The target was a nuclease from Alphaproteobacteria, and the sequence used may be only one domain of it.

Target sequence: MARPSSPPAPIEVSGCHAIDGDTLRCGRVRIRLLGIDAAEQPGHCRHGRQCAPGDPRAQRAALQRFSSTKLTVTPIKTDRWGRLVAVVRTTSGENLSCLMLRAGASYVARWDDRDTILRSCRSAVREANHL

The site was built from neighboring strands and the loops that join them. One strand ran through Ile11, Glu12, Val13 and Ser14, beside others holding Arg25, Val29, Arg30, Ile31, Pro75 and Leu84. Its middle was greasy, while its rim carried charge: basic at Arg25, Arg28, Lys77 and Arg80, acidic at Glu12 and Asp79. The loops added Pro8, Pro10, Gly15, Gly27 and Trp81.

The binder was a 92-residue minibinder, mostly helical.

Starting binder sequence: GLREYASQISDAEFLFLFLARLSKSRVSKRRLRRVFREFLRRYASPEQAERLRRQFDRALRHSRPGSPFSYTPLSSSRAIRRLARYIDRELQ

Here is the predicted structure of the unmutated complex.
């Protein structure tokens, strides 16, 4: 049985603030939650005919509440907009992507690096995908 | 040395550590860019350096001054800890 390579090193942070329902600003670093797409105002979802559904303000507020404590960040990659795509957890171990899926964010399989969110948030993803 | 550790760190981890240092109020974009480019010159392969330089410049272009925040590596990763120590030393 092959042992996985060293896991990514989680980094503890505090002082993050929600920009919207899927992006945090932690100092000068923008951190994008892996595998999900928060609701957007009409006309702000480029390259597609459908914006992610839901209430953008409610989702941003939910992310802000979930981010009010210390967080751990496991960086995955950067995107072409200069954001750090990451798995972000509360100190109690709760995955913020799972929490945001339950708060109405959409799961996006093609963004889910190595099915990390699918595996960690199985029930939340299943519910989000029932449609 | 640091060359060996640089090969053990993903692009995302590398960029996070450098950019997190930018969030301290006393560290300018110019100073951080200088330290970053010197590290790449000394320790990265040409391909790694070009790839990381593009990503770093893109992130800096979109960054804004923000409140200071703290970070602590929680991993046993020796490479991450050593890179963080290097960056702190070079910025003092």
């Amino acid at each position: 049985m092959a042992r996985p390579s060293s896991p990514p090193a989680p980094i503890e942070v505090s002082g993050c603030h929600a920009i919207d329902g899927d992006t945090l600003r932690c100092g000068r670093v923008r951190i994008r939650l892996l595998g999900i797409d928060a609701a957007e105002q009409p006309g702000h979802c480029r390259h597609g005919r459908q914006c992610a559904p839901g209430d953008p303000r409610a989702q941003r507020a939910a992310l802000q509440r979930f981010s009010s404590t210390k967080l751990t960040v496991t960086p995955i990659k950067t995107d072409r907009w200069g954001r750090l795509v990451a798995v972000v957890r509360t100190t109690s171990g709760e995955n913020l992507s799972c929490l945001m899926l339950r708060a109405g964010a959409s799961y996006v399989a093609r963004w889910d690096d190595r099915d990390t969110i699918l595996r960690s948030c199985r029930s939340a993803v299943r519910e989000a995908n029932h449609l | 040395g640091l060359r060996e550790y640089a090969s053990q760190i993903s692009d995302a981890e590398f960029l996070f550590l450098f950019l997190a240092r930018l969030s301290k109020s006393r560290v300018s974009k110019r100073r951080l860019r200088r330290v970053f480019r010197e590290f790449l010159r000394r320790y990265a392969s040409p391909e790694q350096a070009e790839r990381l330089r593009r990503q770093f410049d893109r992130a800096l272009r979109h960054s804004r001054p923000g409140s200071p925040f703290s970070y602590t590596p929680l991993s046993s990763s020796r490479a991450i800890r050593r890179l963080a120590r290097y960056i702190d030393r070079e910025l003092q």

All structures here were computed, and every change in binding is a model's score of the predicted interface, not a laboratory measurement. Each mutant was built on the running best, which changed only when a mutant was predicted to bind better.

### Mutant 1: Ile80 to Gln

Ile80 sat in the binder's fifth helix. The starting design had no reliably predicted placement on the target, so no contact could be assigned to this side chain. The mutation replaced a greasy residue with a polar one of broadly similar length.

In the presence of Ile80 to Gln, predicted binding to the target appeared essentially unaffected. The running best stayed as it was. The mutant had no dependable pose either, so the contacts could not explain the result.

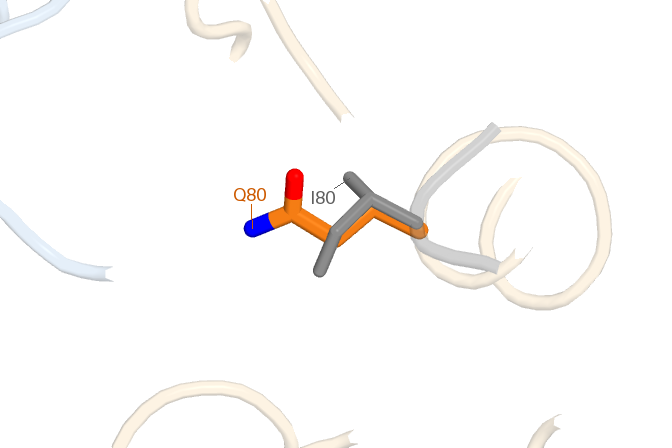
Close-up of Ile80 to Gln, with the old side chain gray and the new one orange, the old binder laid onto the new pose, and no target residue (blue) close enough to be drawn. Only one of the repeated predictions is pictured each time, with dashes for its possible hydrogen bonds; the description keeps to bonds found in a majority of the models.

### Mutant 2: Arg58 to Trp

Arg58 lay in the binder's fourth helix. With the starting design still unplaced, its contacts were unknown. The mutation exchanged a long, positively charged side chain for a bulky aromatic one.

Here Arg58 to Trp lowered predicted binding, and the starting design remained the running best. The new Trp58 had no trustworthy contacts to report. The loss of positive charge may have mattered, but nothing in the pose could confirm it.

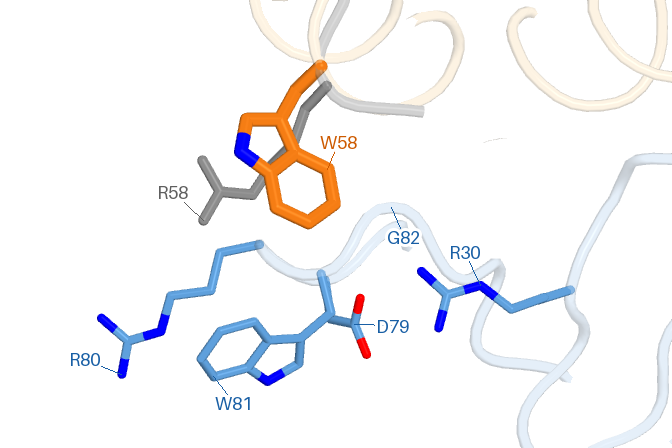
Close-up of Arg58 to Trp, with target residues Arg30, Asp79, Arg80, Trp81 and Gly82 drawn.

### Mutant 3: Phe16 to Leu

Phe16 was in the binder's second helix, again without a contact that could be relied on. The mutation kept the side chain greasy but removed the aromatic ring and some of its bulk.

Phe16 to Leu weakened predicted binding, and the running best was unchanged. No dependable pose appeared for Leu16. A smaller, non-aromatic side chain perhaps filled less space, though this remained a guess without a firm interface to inspect.

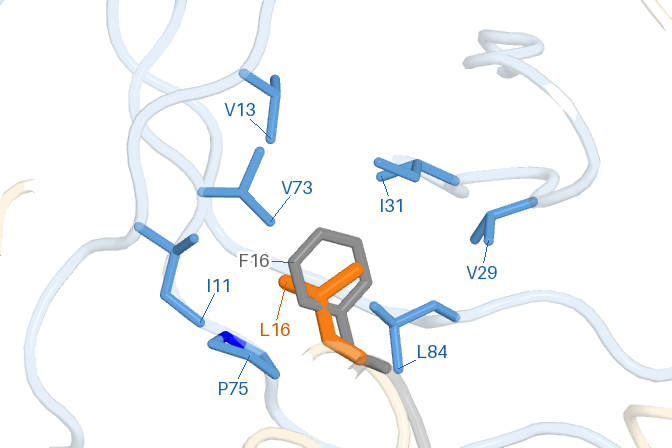
Close-up of Phe16 to Leu, with target residues Ile11, Val13, Val29, Ile31, Val73, Pro75 and Leu84 drawn.

### Mutant 4: Gln8 to Asp with Glu13 to Gln

Two mutations were made together. Gln8, in the binder's first helix, became the acidic Asp. Glu13, in the second helix, became Gln, which is similar in size but uncharged. Neither original residue had a reliable contact.

Swapping in this pair was predicted to leave the binder a stronger binder of the target, and the double mutant became the running best. Gln13 now rested against the target's Pro8 and Pro75, and its side chain hydrogen-bonded to the backbone of Ala9. Asp8 held no steady contact. An uncharged residue probably suited the proline-rich surface at position 13, but the two mutations were never separated, so neither could be given the credit.

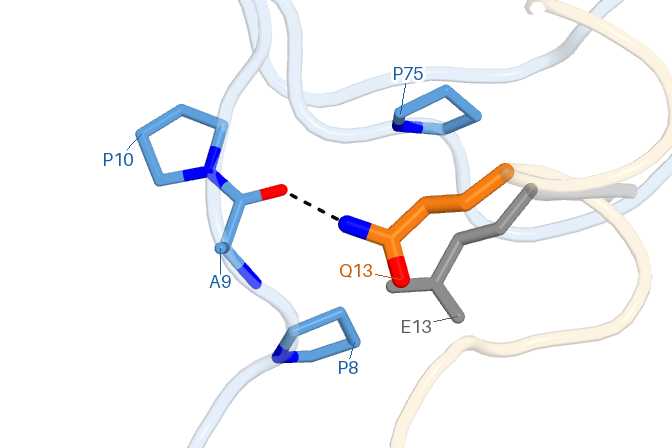
Close-up of Glu13 to Gln, with target residues Pro8, Ala9, Pro10 and Pro75 drawn.

### Mutant 5: Ser70 to Thr

Ser70 belonged to the binder's short strand, which lined up along the target's edge. It shared a backbone-to-backbone hydrogen bond with Ser14 and made a further hydrogen bond to the same residue. The mutation kept the hydroxyl and added a methyl group.

In the presence of Ser70 to Thr, predicted binding to the target appeared diminished, and the double mutant stayed the running best. Thr70 preserved both kinds of hydrogen bond to Ser14, but the binder's Leu74 lost its contact with the target's Pro10. The added bulk may have shifted the strand slightly; the contacts at position 70 itself did not account for the drop.

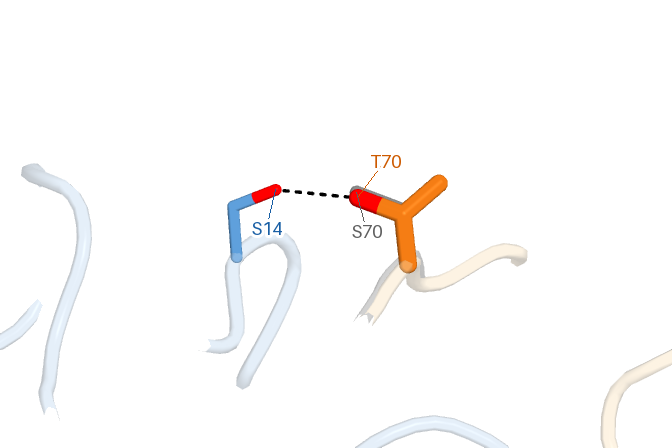
Close-up of Ser70 to Thr, with target residue Ser14 drawn.

### Mutant 6: Thr72 to Arg

Thr72 sat two residues further along the same strand, paired backbone to backbone with the target's Glu12. Its side chain made no recorded contact. The mutation put a long, positively charged side chain opposite that acidic residue.

Here Thr72 to Arg raised predicted binding, and the mutant became the running best. Arg72 kept the backbone pairing and added a salt bridge with Glu12. Elsewhere, the side chain of the binder's Arg58 gained a hydrogen bond to the backbone of Asp79. Attraction between opposite charges was the likely reason for the gain.

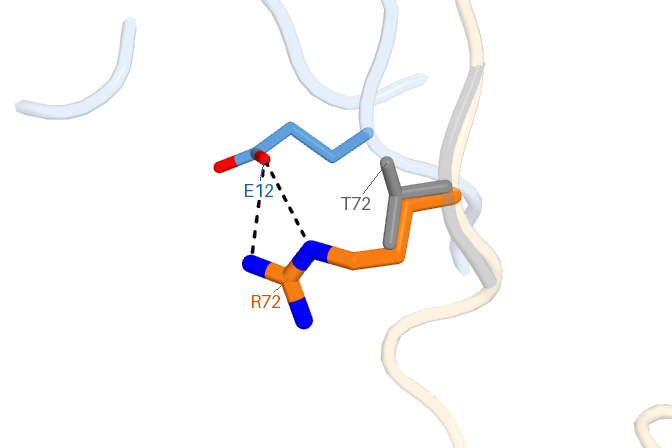
Close-up of Thr72 to Arg, with target residue Glu12 drawn.

### Mutant 7: Phe69 to Val

Phe69 lay in the loop just before the binder's strand. Its ring covered the target's Val13, Gly15, Cys26 and Gly27. The mutation kept the residue greasy but made it much smaller.

Phe69 to Val was predicted to weaken binding greatly, and the running best held. Val69 still touched Gly15, Cys26 and Gly27 but no longer reached Val13. Phe16 gained contacts with Val73 and Pro75, and the backbone of Leu22 gained a hydrogen bond to Arg28, yet these did not compensate. The smaller side chain probably covered too little of the greasy patch.

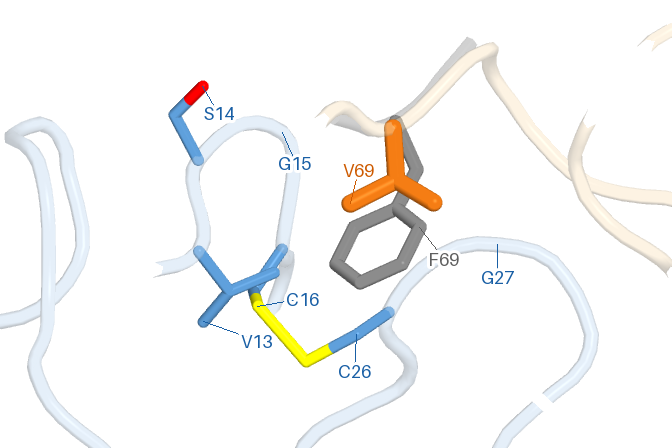
Close-up of Phe69 to Val, with target residues Val13, Ser14, Gly15, Cys16, Cys26 and Gly27 drawn.

### Mutant 8: Gly66 to Asp

Gly66 was in the loop leading toward the strand, and it only grazed the target's Arg25, Gly27 and Arg28. The mutation introduced a negative charge close to those two arginines.

Swapping in Gly66 to Asp was predicted to leave the binder a weaker binder of the target, so the running best did not change. Asp66 did form a salt bridge with Arg25 and lay against Gly27. The new contacts looked favorable on paper and did not explain the loss; a gained charge pair was evidently not enough by itself.

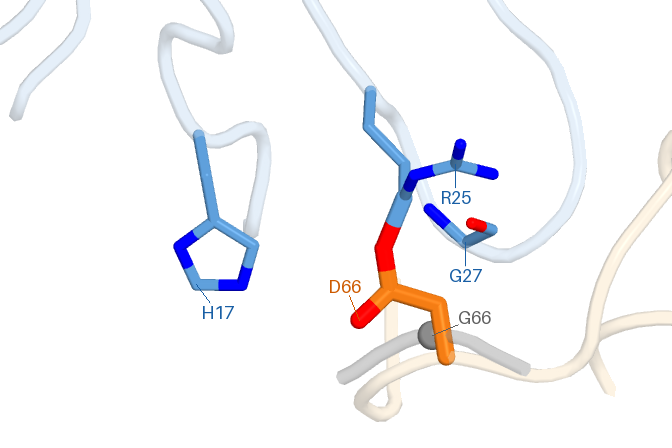
Close-up of Gly66 to Asp, with target residues His17, Arg25 and Gly27 drawn.

### Mutant 9: Ile9 to Met

Ile9 sat in the loop between the binder's first two helices, with only slight contact to the target's Met1 and Ala2. The mutation exchanged a branched greasy side chain for a longer, unbranched one.

In the presence of Ile9 to Met, predicted binding to the target appeared enhanced, and this mutant became the running best. Met9 itself had no steady contact. The changes lay around Arg28: Ser23 and Leu32 now touched it, Leu22 let go, and the binder's Lys29 no longer crowded it with like charge. Ser70 lost its extra hydrogen bond to Ser14. Easing that repulsion may have helped, but the contacts did not show how position 9 caused it.

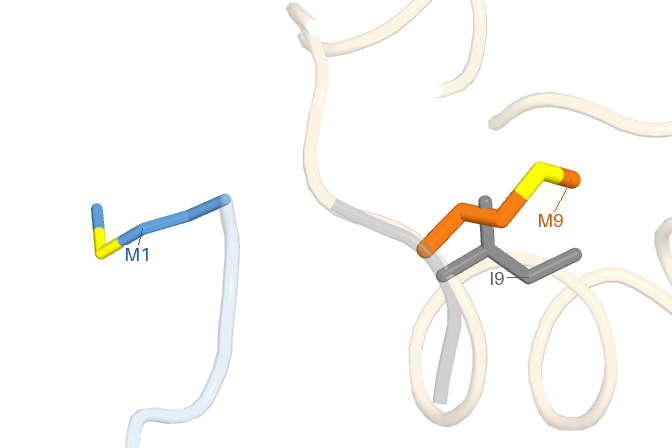
Close-up of Ile9 to Met, with target residue Met1 drawn.

### Mutant 10: Leu17 to Phe

Leu17, in the second helix beside Phe16, rested against the target's Ile11. The mutation put a larger, aromatic side chain in its place.

Here Leu17 to Phe sharply lowered predicted binding, and the running best was kept. The model could no longer place the binder dependably, so no contacts could be assigned to Phe17. The extra bulk was probably more than this spot could hold.

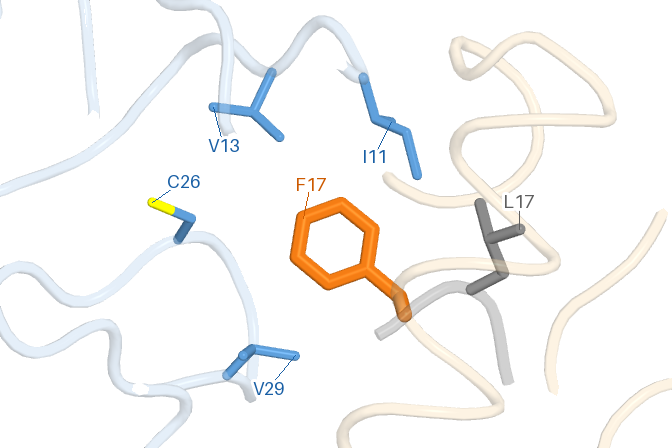
Close-up of Leu17 to Phe, with target residues Ile11, Val13, Cys26 and Val29 drawn.

### Mutant 11: Phe16 to Ile

Phe16 could now be seen in a defined interface, where it met Ile11, Val13, Val29, Ile31, Pro75 and Leu84 at the greasy center of the site. The mutation replaced its ring with a smaller, branched side chain.

Phe16 to Ile was predicted to weaken binding severely, and the running best stood. The dependable pose disappeared, along with all of those contacts. Leu had also fared worse here, in the earlier unplaced background. Both results fit a need for the size of an aromatic ring.

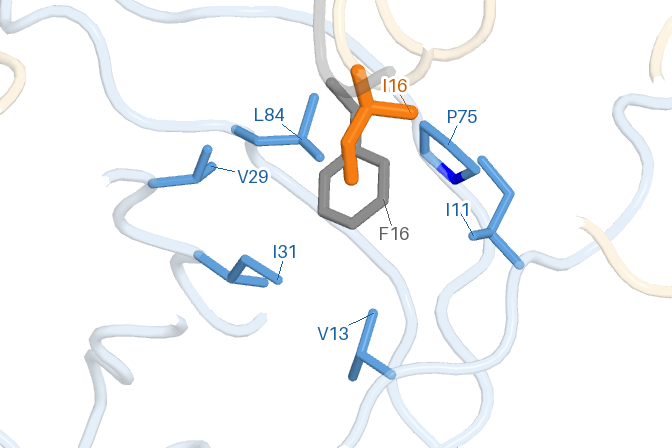
Close-up of Phe16 to Ile, with target residues Ile11, Val13, Val29, Ile31, Pro75 and Leu84 drawn.

### Mutant 12: Ala12 to Val

Ala12, near the start of the second helix, lay close against the target's Pro75, Ile76 and Lys77. The mutation added a little greasy bulk.

Swapping in Ala12 to Val was predicted to leave the binder a far weaker binder of the target, and the running best was retained. Val12 kept all three contacts and added Leu84, while Gln55 in the fourth helix lost its touch on Thr78. More contact at this position did not mean better binding; the added size may have pushed the helix slightly away.

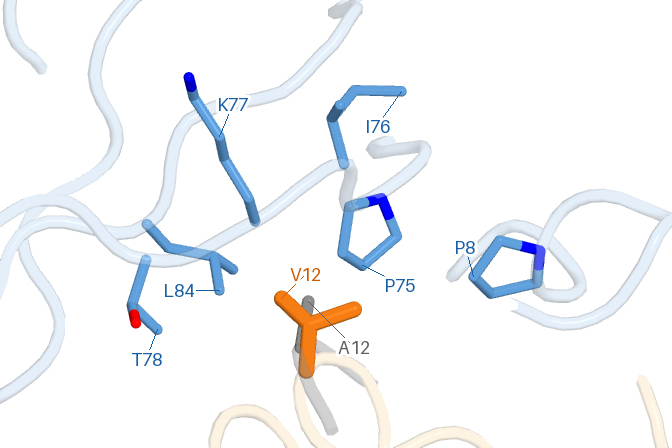
Close-up of Ala12 to Val, with target residues Pro8, Pro75, Ile76, Lys77, Thr78 and Leu84 drawn.

### Mutant 13: Ala12 to Gln

The same Ala12, with the same three neighbors, was changed to a longer and polar side chain.

In the presence of Ala12 to Gln, predicted binding to the target appeared strongly diminished, and the running best persisted. Gln12 had no steady contact with the target, and Leu32 lost its hold on Arg28. Like Val, Gln was larger than Ala, so a tight fit at this position remained the simplest reading.

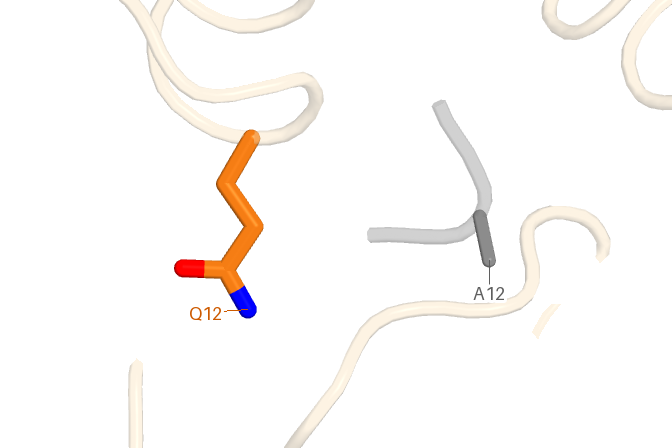
Close-up of Ala12 to Gln, with the old binder laid onto the new pose and no target residue close enough to be drawn.

### Mutant 14: Arg72 to Lys

Arg72, carried in the running best, paired with Glu12 through its backbone, lay against it, and formed a salt bridge with it. The mutation retained the positive charge on a different side chain.

Here Arg72 to Lys markedly lowered predicted binding, and the running best kept Arg72. Only the backbone pairing with Glu12 survived. Ser23 and Leu32 lost Arg28, and Gln55 lost Thr78. Positive charge alone apparently did not suffice; the loss of the side chain's contact with Glu12 was a likely contributor.

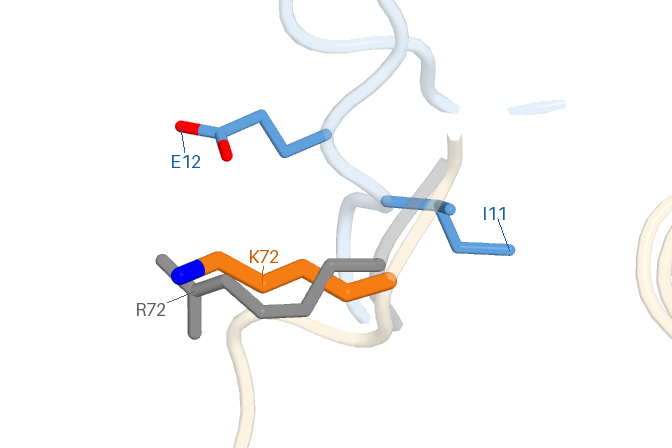
Close-up of Arg72 to Lys, with target residues Ile11 and Glu12 drawn.

### Mutant 15: Arg72 to Thr

This mutation returned position 72 to the small, uncharged Thr of the starting design, now in the newer background. Arg72 had the same three interactions with Glu12 as before.

Arg72 to Thr weakened predicted binding, and the running best remained in place. The salt bridge went, leaving the backbone pairing. Ser23 lost Gly27 and Arg28, Leu32 lost Arg28, and Lys29 again sat near Arg28 with like charge. Arg58 gained Trp81 and Gly82. The missing charge pair with Glu12 probably mattered, in keeping with the earlier gain from Thr to Arg.

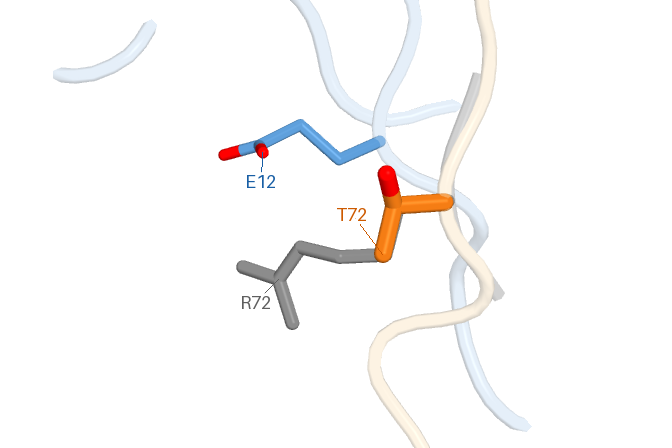
Close-up of Arg72 to Thr, with target residue Glu12 drawn.

### Mutant 16: Pro68 to Gly

Pro68 stood in the loop beside Phe69 and made only marginal contact with the target's Gly15. The mutation removed its side chain entirely.

Swapping in Pro68 to Gly was predicted to leave the binder a stronger binder of the target, and this mutant became the running best. Gly68 still made only slight contact, now with Ser14 and Gly15. Ser70 regained its extra hydrogen bond to Ser14, while Phe69 lost Gly15. The smaller residue may have let the neighboring strand settle, but these mixed changes did not prove it.

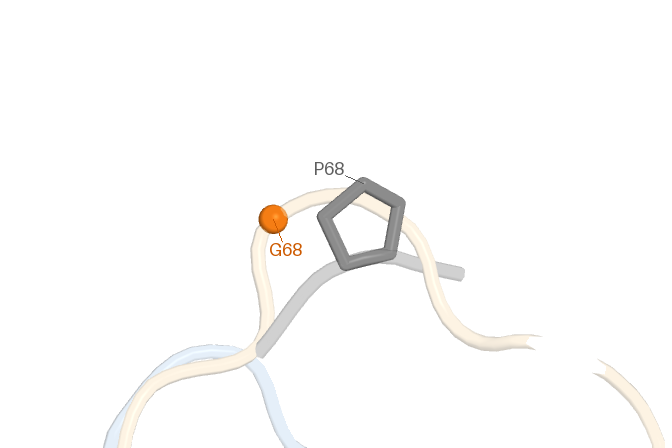
Close-up of Pro68 to Gly, with no target residue close enough to be drawn.

### Mutant 17: Arg58 to Gly with Tyr71 to Lys

Two mutations were again combined. Arg58, in the fourth helix, lay along the target's Arg80, and Gly removed its side chain. Tyr71, in the strand, covered Ile11, and Lys replaced its aromatic ring with a charged chain.

In the presence of Arg58 to Gly and Tyr71 to Lys, predicted binding to the target appeared greatly diminished, and the running best was not replaced. Neither new residue had a dependable contact. Putting a charge where a ring had met greasy Ile11 was a plausible cause, but the pair could not be untangled.

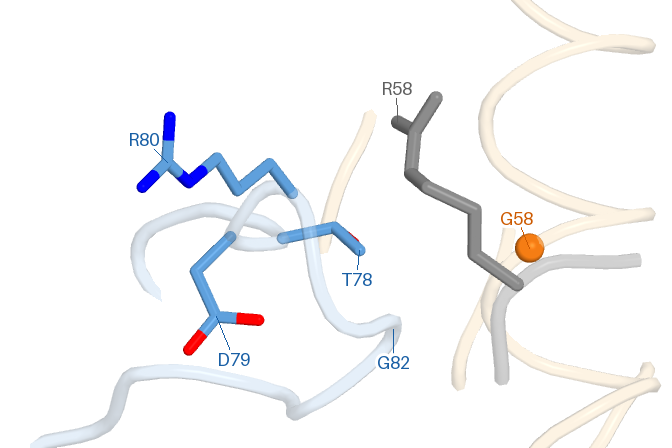
Close-up of Arg58 to Gly, with target residues Thr78, Asp79, Arg80 and Gly82 drawn.

### The best design and what the target wants

The overall best was the Pro68 to Gly mutant, which also carried Gln8 to Asp, Glu13 to Gln, Thr72 to Arg and Ile9 to Met. It was predicted to bind far better than the starting design, with a confidently placed interface.

Final binder sequence: GLREYASDMSDAQFLFLFLARLSKSRVSKRRLRRVFREFLRRYASPEQAERLRRQFDRALRHSRPGSGFSYRPLSSSRAIRRLARYIDRELQ

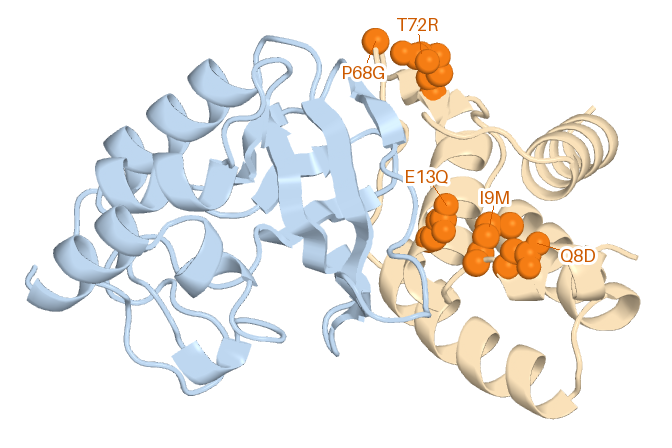
The whole final complex, with the target pale blue, the binder pale orange, and the side chains that differ from the start shown as orange spheres.

The predictions favored a greasy core with a precise fit. Position 16 wanted Phe against Ile11, Val13, Val29, Pro75 and Leu84; Leu and Ile both fared worse. Position 69 likewise favored Phe over Val, against Val13, Cys26 and Gly27. Position 17 favored Leu over the larger Phe, beside Ile11. Position 12 wanted the small Ala against Pro75, Ile76 and Lys77, since both Val and Gln were much worse.

Along the strand, position 72 favored Arg facing Glu12, over both Thr and Lys. Position 70 favored Ser over Thr beside Ser14. In the loop, Gly was preferred to Asp at 66 and to Pro at 68, though the contacts explained neither result well. Met was favored over Ile at position 9, for reasons that stayed unclear.

Some lessons were less certain. Gln13 sat well against Pro8 but arrived together with Asp8. Arg58 was favored over Trp before the pose was settled, and its change to Gly was tested only alongside the loss of Tyr71, so keeping both Arg58 and Tyr71 was the cautious choice.

What to avoid, by these predictions, was shrinking the Phe residues, adding bulk at positions 12 or 17, and trusting a new contact or salt bridge to improve binding on its own.